# Side-chain substitutions in a minibinder against a DUF2203 protein

The starting design is a 69-residue minibinder that rests its first helix against a DUF2203 domain-containing protein from Pseudobdellovibrionaceae. The loop leading into its third helix forms a second area of contact.

Target sequence: MHSFVHIEDRKIFSLAEAQRILPIIQKITEKAQKETQVLVQQLELIQQVDAQRSKVLEIRIDEIMNQWRGQISRLGGIPQGVWVVDFDHGNGLYCWKYPEMNIYCEHGYQDGFTGRRYLKTPTA

Starting binder sequence: MPELTPEQQRRVQARLNWRFVVFIAEKELGLRPPTYREFLALARELGLEDQPMDRADALAVVALYKAAQ

Modelled complex:
Amino acid sequence: MHSFVHIEDRKIFSLAEAQRILPIIQKITEKAQKETQVLVQQLELIQQVDAQRSKVLEIRIDEIMNQWRGQISRLGGIPQGVWVVDFDHGNGLYCWKYPEMNIYCEHGYQDGFTGRRYLKTPTA
Amino acid sequence: MPELTPEQQRRVQARLNWRFVVFIAEKELGLRPPTYREFLALARELGLEDQPMDRADALAVVALYKAAQ
Repeated sequence: MHSFVHIEDRKIFSLAEAQRILPIIQKITEKAQKETQVLVQQLELIQQVDAQRSKVLEIRIDEIMNQWRGQISRLGGIPQGVWVVDFDHGNGLYCWKYPEMNIYCEHGYQDGFTGRRYLKTPTA
Repeated sequence: MPELTPEQQRRVQARLNWRFVVFIAEKELGLRPPTYREFLALARELGLEDQPMDRADALAVVALYKAAQ
């Protein structure tokens, strides 16, 4: 039994479709990455001396990450990790990681990020 | 805005990986979340401390955490 029903109506992307929305994905991810980077740096400065402020920073980081995951999901992407987005193409997942300029990689449904490989050049 | 050094980037990545693991442990599985120190020990064991961590990676860390309780 799954923790909740994992029957998802995922959008299936062609490479062209994923590339088309990638600029939007890049902008929202860049914003989240920059905001959380600042907060993590603040957290590291104070964590040993101010537990109450550390908790506030952790909560804020969590809020930004949750918002990012929701934004990626609403666009049809799969927010796999920080800052990794997958796009289901029917036979596996296109895989993008901030700050990559394009979608260069894919992996099988069971391979995960570390198993990703460069997209093959199609033969004419 | 000054660019982070590679070491600063790895530290930021490790912290954000920790918050992701906390999210999985607490909100999805109802477990008491690991502290940062606990996270680091488990993630190092799996070689996942400061690399991008996908959901399967986070679940592996949480599984080790749960087993250690």

On binder helix 1, V12 and L16 cover a largely nonpolar patch around target V40, while R11, R15 and R19 form salt bridges with the target's acidic E44, E58 and D62. In the loop, binder P52 and D54 meet target F113. All structures and binding outcomes here are computational predictions, not measurements. Each mutant is built from and compared with the reference, the best design so far.

## L4A and R19K

Binder L4, in the N-terminal loop, touches target Q37. R19, on helix 1, pairs with target E58 and D62 and lies against I61 and M65. The mutant ranks lower and is dropped.

A4 still reaches Q37 and K19 keeps both salt bridges, but binder R15 switches from target E44 to E58, and binder W18 loses E58. Arginine may organize this acidic patch better than lysine, although the smaller side chain at position 4 could also be responsible.

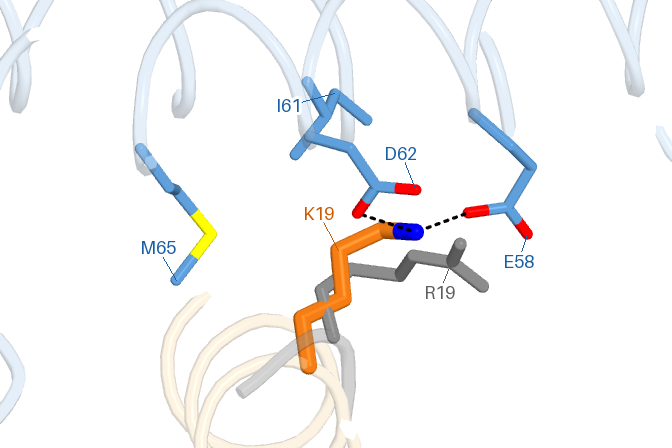
R19K beside target E58, I61, D62 and M65, with the old side chain gray, the new one orange and target residues blue. Throughout, dashed lines are the polar contacts of just the one model drawn; the description keeps to bonds found in a majority of the models.

## M1N

The binder's first residue, M1, rests against target K34. With asparagine there, the ranking is essentially unchanged and the reference stays. N1 hydrogen bonds to target Q37, apparently an even trade of peripheral contacts.

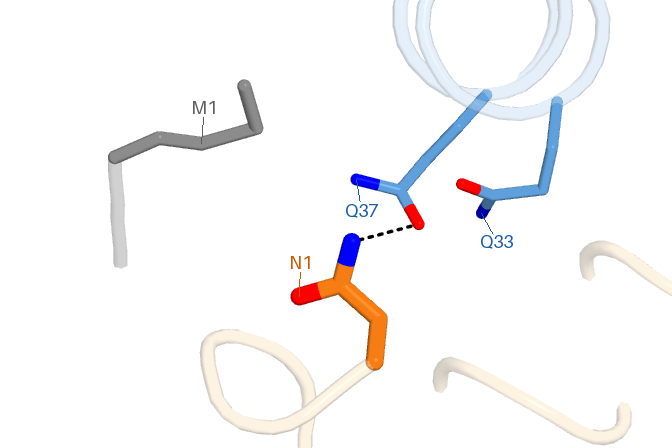
M1N near target Q33 and Q37, with the old binder overlaid on the new pose.

## M1D

Aspartate now replaces the same methionine beside target K34. This mutant ranks level with the reference and is not kept. D1 touches target Q37 instead of pairing with the lysine, suggesting that the terminus is too loosely held to exploit a charge.

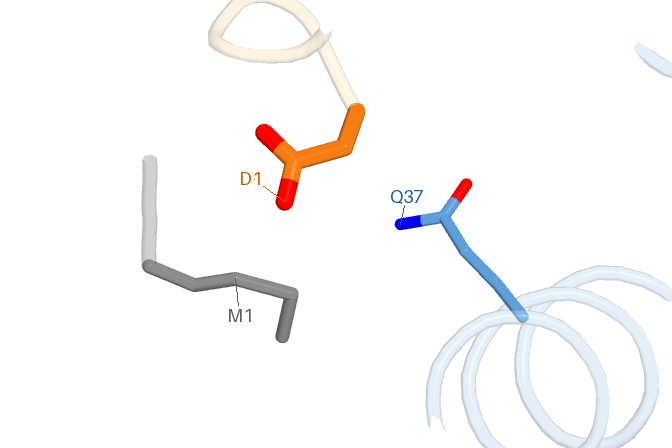
M1D near target Q37, with the old binder overlaid on the new pose.

## F23Y

F23, on binder helix 1, lies against target R69. Adding a hydroxyl makes no appreciable difference to the rank, so phenylalanine remains. Y23 keeps the same contact, which probably depends on the ring that both residues share.

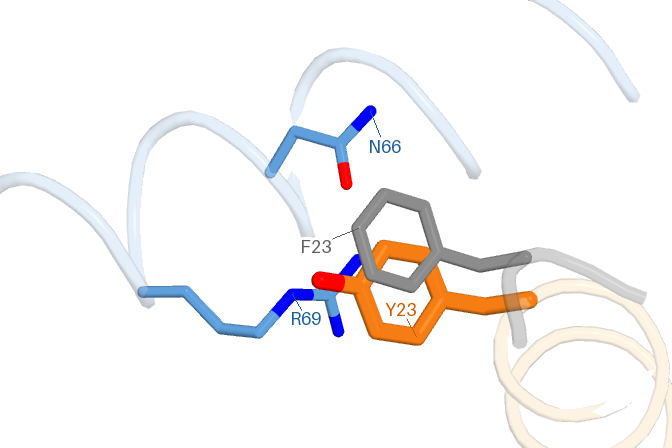
F23Y with target N66 and R69.

## F20W

Binder F20, also on helix 1, contacts target strand residues Q80 and G81. Tryptophan is predicted to stabilize the complex, and this mutant becomes the reference.

W20 reaches target R69, which binder F23 releases. The binder loop adjusts too: P52 meets target V84, and a backbone hydrogen bond from M53 to target G81 replaces one from R55 to target Q80. The gain may come from the larger ring's reach or from this resettling.

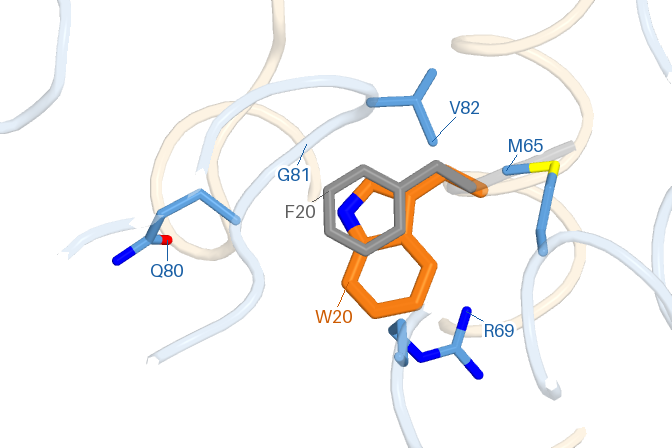
F20W among target M65, R69, Q80, G81 and V82.

## A25F and D54Y

A25, on binder helix 1, has no persistent target contact, and loop residue D54 touches target Q80. The double mutant ranks higher, and both substitutions are carried forward.

Y54 fits among target Q80, V84, H107, G112, F113 and R116, hydrogen bonding to R116. Binder W20 also gains target M65 and W68, while F25 stays off the interface. A ring filling a site that aspartate left mostly empty is the likeliest explanation, though neither substitution is tested alone.

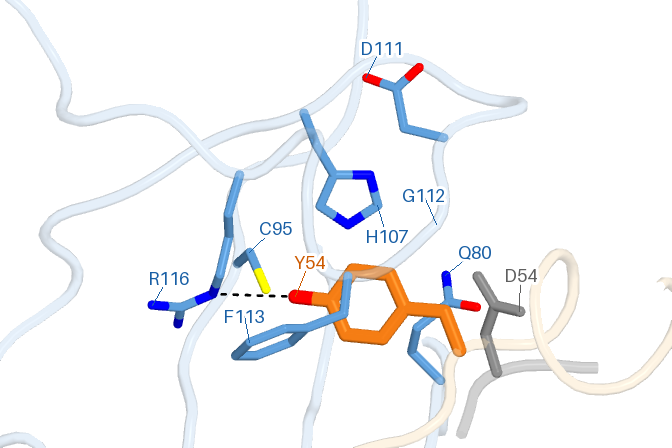
D54Y with target Q80, H107, G112, F113 and R116.

## Y54W and A56V

Binder Y54 occupies the site around target H107, F113 and R116, while A56, on helix 3, grazes target Q110, D111 and G112. Enlarging both is predicted to destabilize the complex, so the reference holds.

W54 additionally reaches target C95 and D111 but lacks the hydrogen bond to R116. Binder R55 and D57 lose their hydrogen bonds to the target backbone at Q80 and F113. Extra bulk at either position may displace the start of helix 3.

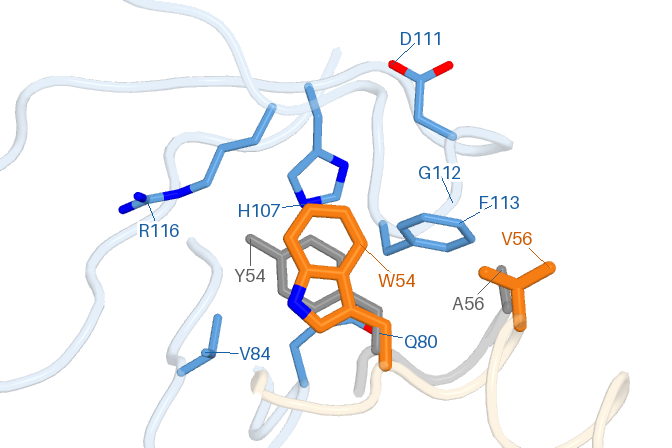
Y54W and A56V with target V84, H107, D111, G112, F113 and R116.

## P2D and K27R

Near the binder's N-terminus, P2 brushes target Q37, while K27 on helix 1 has no lasting partner. The mutant ranks about the same and is set aside. Neither new residue holds a target contact, which probably explains the indifference.

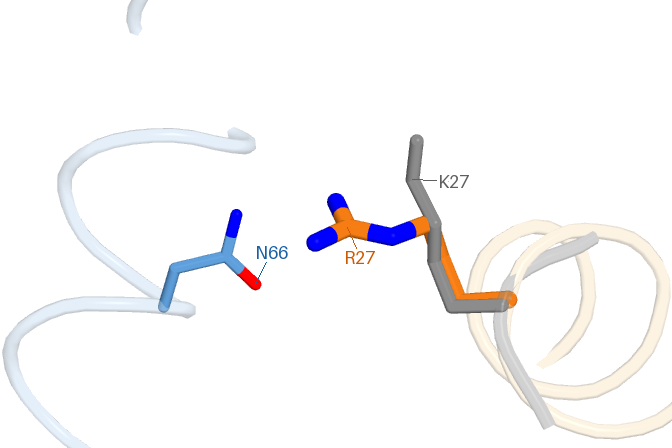
K27R with target N66.

## P2I

Isoleucine replaces the same proline at the edge of target Q37. Again the rank hardly moves, and the reference is retained. I2 only skims target Q37 and Q41, presumably burying too little surface to matter.

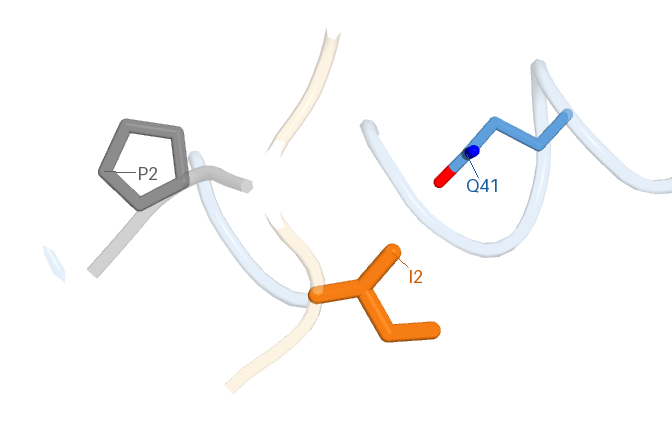
P2I near target Q41, with the old binder overlaid on the new pose.

## Y54A and D57S

Binder Y54 fills the site between target V84, H107 and F113. D57, on helix 3, touches target G112 and hydrogen bonds to the F113 backbone. Shortening both gives a lower-ranking mutant, which is discarded.

A54 makes only glancing contact with target Q80 and F113, and S57 has no stable partner. Binder Q51 and R55 also lose contacts. The emptied aromatic site and the missing aspartate hydrogen bond could each contribute.

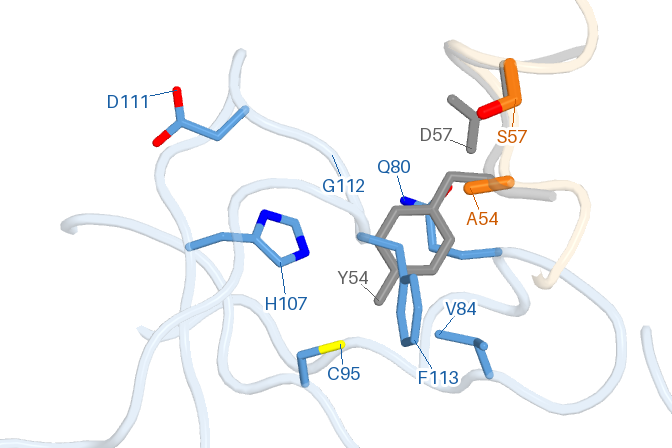
Y54A and D57S with target Q80, V84, H107, G112 and F113.

## R15K and N17R

On binder helix 1, R15 lies across target V40 and L43, pairs with E44 and hydrogen bonds to Q47. Binder N17 just reaches target V82. Predicted stability is about unchanged, and neither substitution is adopted.

K15 keeps those contacts except the salt bridge, and R17 remains marginal. A long side chain with a polar tip may be enough at position 15.

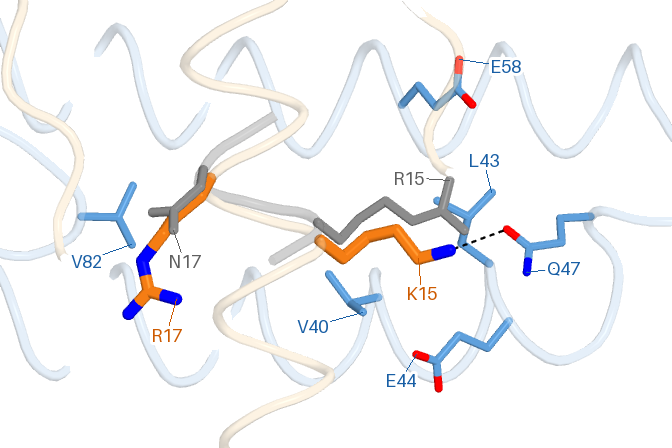
R15K and N17R with target V40, L43, E44, Q47, E58 and V82.

## W20L and A56E

In the reference, binder W20 spans target M65, W68 and R69 on a helix and the stretch from P79 to V82. Binder A56 sits at the fringe of target Q110, D111 and G112. This mutant ranks far lower and is rejected.

L20 retains only faint contact with target M65, R69 and G81, while E56 presses against target Q110 and D111. Losing the broad ring could be costly, as could placing a carboxylate beside acidic D111. This pair cannot separate the two effects.

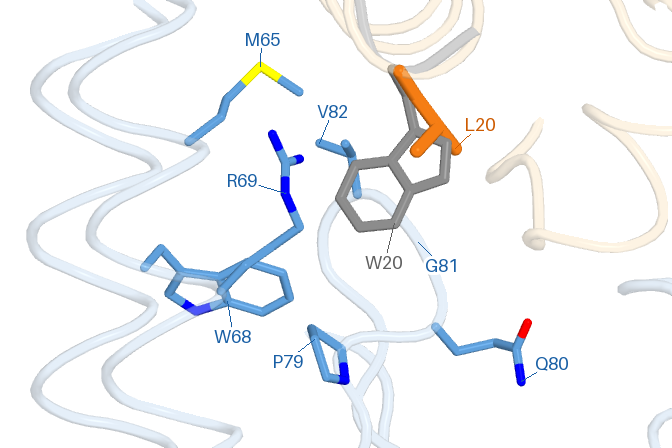
W20L with target M65, W68, R69 and P79 through V82.

## W20V

Here the only change is valine for binder W20, the ring spanning the target's M65 helix and G81 strand. The mutant ranks on a par with the reference, which keeps tryptophan.

V20 scarcely reaches target M65 and R69. Meanwhile binder L16 gains M65, and Y54 shifts its hydrogen bond from target R116 to H107, possibly compensating. Since a small residue is tolerated, ring loss alone is a poor explanation for the previous large drop. A56E, or something particular to leucine's shape, is more plausible.

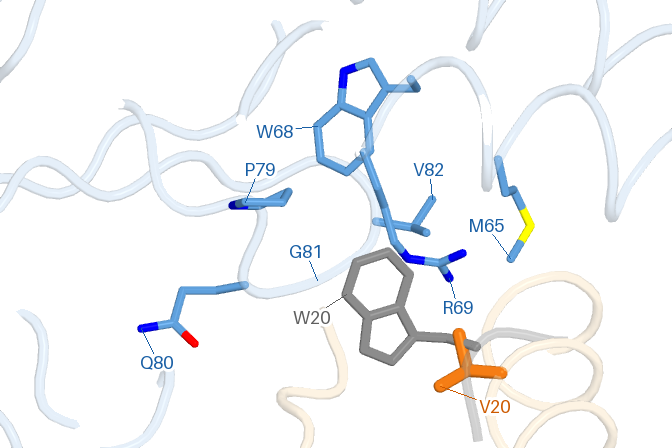
W20V with target M65, W68, R69 and P79 through V82.

## M53L and Y54F

In the binder loop, M53 lightly contacts target Q80 and G81, and Y54 sits in its site with a hydrogen bond to target R116. Together the substitutions are predicted to stabilize the complex, giving a new reference.

F54 keeps the tyrosine's neighbors without that hydrogen bond, and L53 remains peripheral. The ring therefore seems to matter more than the hydroxyl. Phenylalanine may be easier to bury, but the contacts do not explain the gain, and L53 may share the credit.

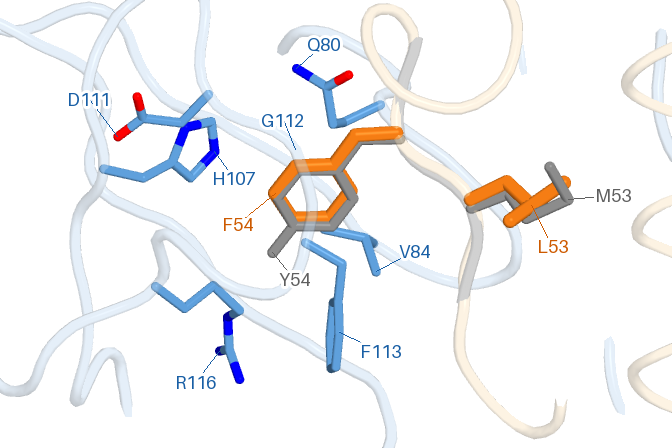
Y54F and M53L with target Q80, V84, H107, F113 and R116.

## F54L and R55Q

Binder F54 contacts target Q80, V84, H107, G112, F113 and R116. R55, on helix 3, hydrogen bonds through its backbone to target Q80. The pair ranks lower and is not carried forward.

L54 no longer reaches Q80 or R116, and binder Q51 and P52 lose target F113 and V84, respectively. Q55 preserves backbone bonding to Q80, so incomplete filling by leucine is the likelier cause, though losing arginine's charge may count too.

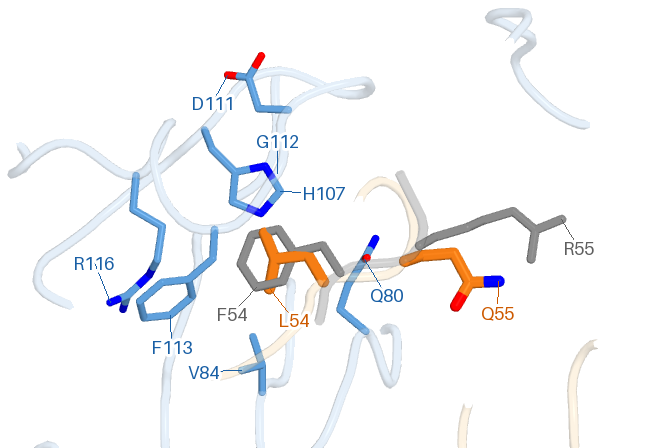
F54L and R55Q with target Q80, V84, H107, F113 and R116.

## F23D and D57K

F23 on binder helix 1 leans on target R69, while D57 on helix 3 meets target G112 and the F113 backbone. These substitutions are predicted to destabilize the complex greatly, and the reference stands.

The mutant cannot be placed reliably on the target, so its contacts are unknown. Lysine's side chain cannot accept a hydrogen bond as aspartate's does, and aspartate at position 23 removes a ring and is generally unfavorable within a helix. Either could contribute.

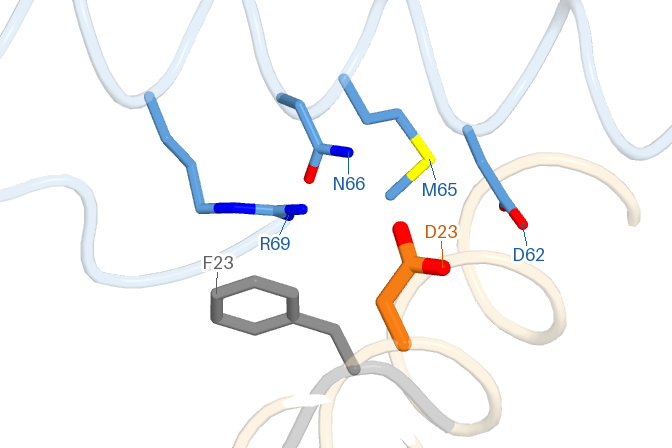
F23D near target D62, M65, N66 and R69, with the mutant overlaid on the reference pose.

## The final design: F20W, A25F, M53L and D54F

The best design overall is the reference established by M53L and Y54F, which also carries F20W and A25F. It ranks far higher than the start, and its interface is predicted with confidence.

Final binder sequence: MPELTPEQQRRVQARLNWRWVVFIFEKELGLRPPTYREFLALARELGLEDQPLFRADALAVVALYKAAQ

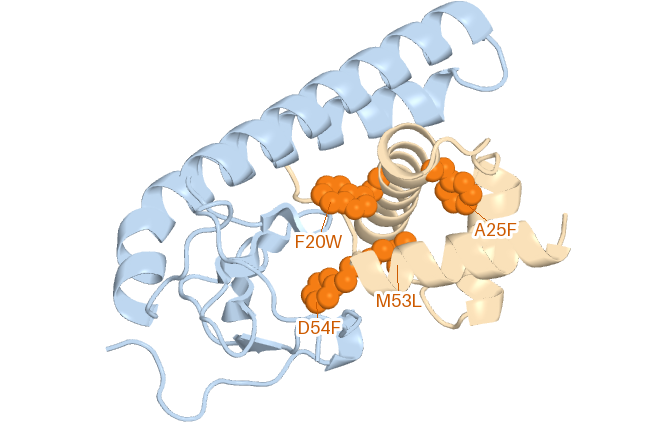
The final complex, with the target pale blue, the binder pale orange and side chains that differ from the start as orange spheres.

## What the target wants from a binder

The predictions favor an aromatic ring of moderate size at binder position 54, against target V84, H107, F113 and R116. Phenylalanine and tyrosine appear in higher-ranking mutants, and alanine, leucine and tryptophan in lower-ranking ones, always alongside another substitution. Aspartate at binder position 57 appears to support this site by bonding to the target F113 backbone.

On binder helix 1, tryptophan is favored over phenylalanine at position 20, although valine does about as well in a later background. Position 23 accepts phenylalanine or tyrosine against target R69. Long basic residues at 15 and 19 suit the target's acidic surface around E58 and D62, with arginine the safer choice at 19. Nonpolar V12 and L16 cover target V40 in both the starting and final designs, but are never varied.

The substitutions tried at binder positions 1, 2, 17 and 27 offer no predicted gain. The paired mutants suggest avoiding an acidic residue at 56 beside target D111, excess bulk at 54 and 56, a nonaromatic residue at 54 or 23, and the loss of aspartate at 57.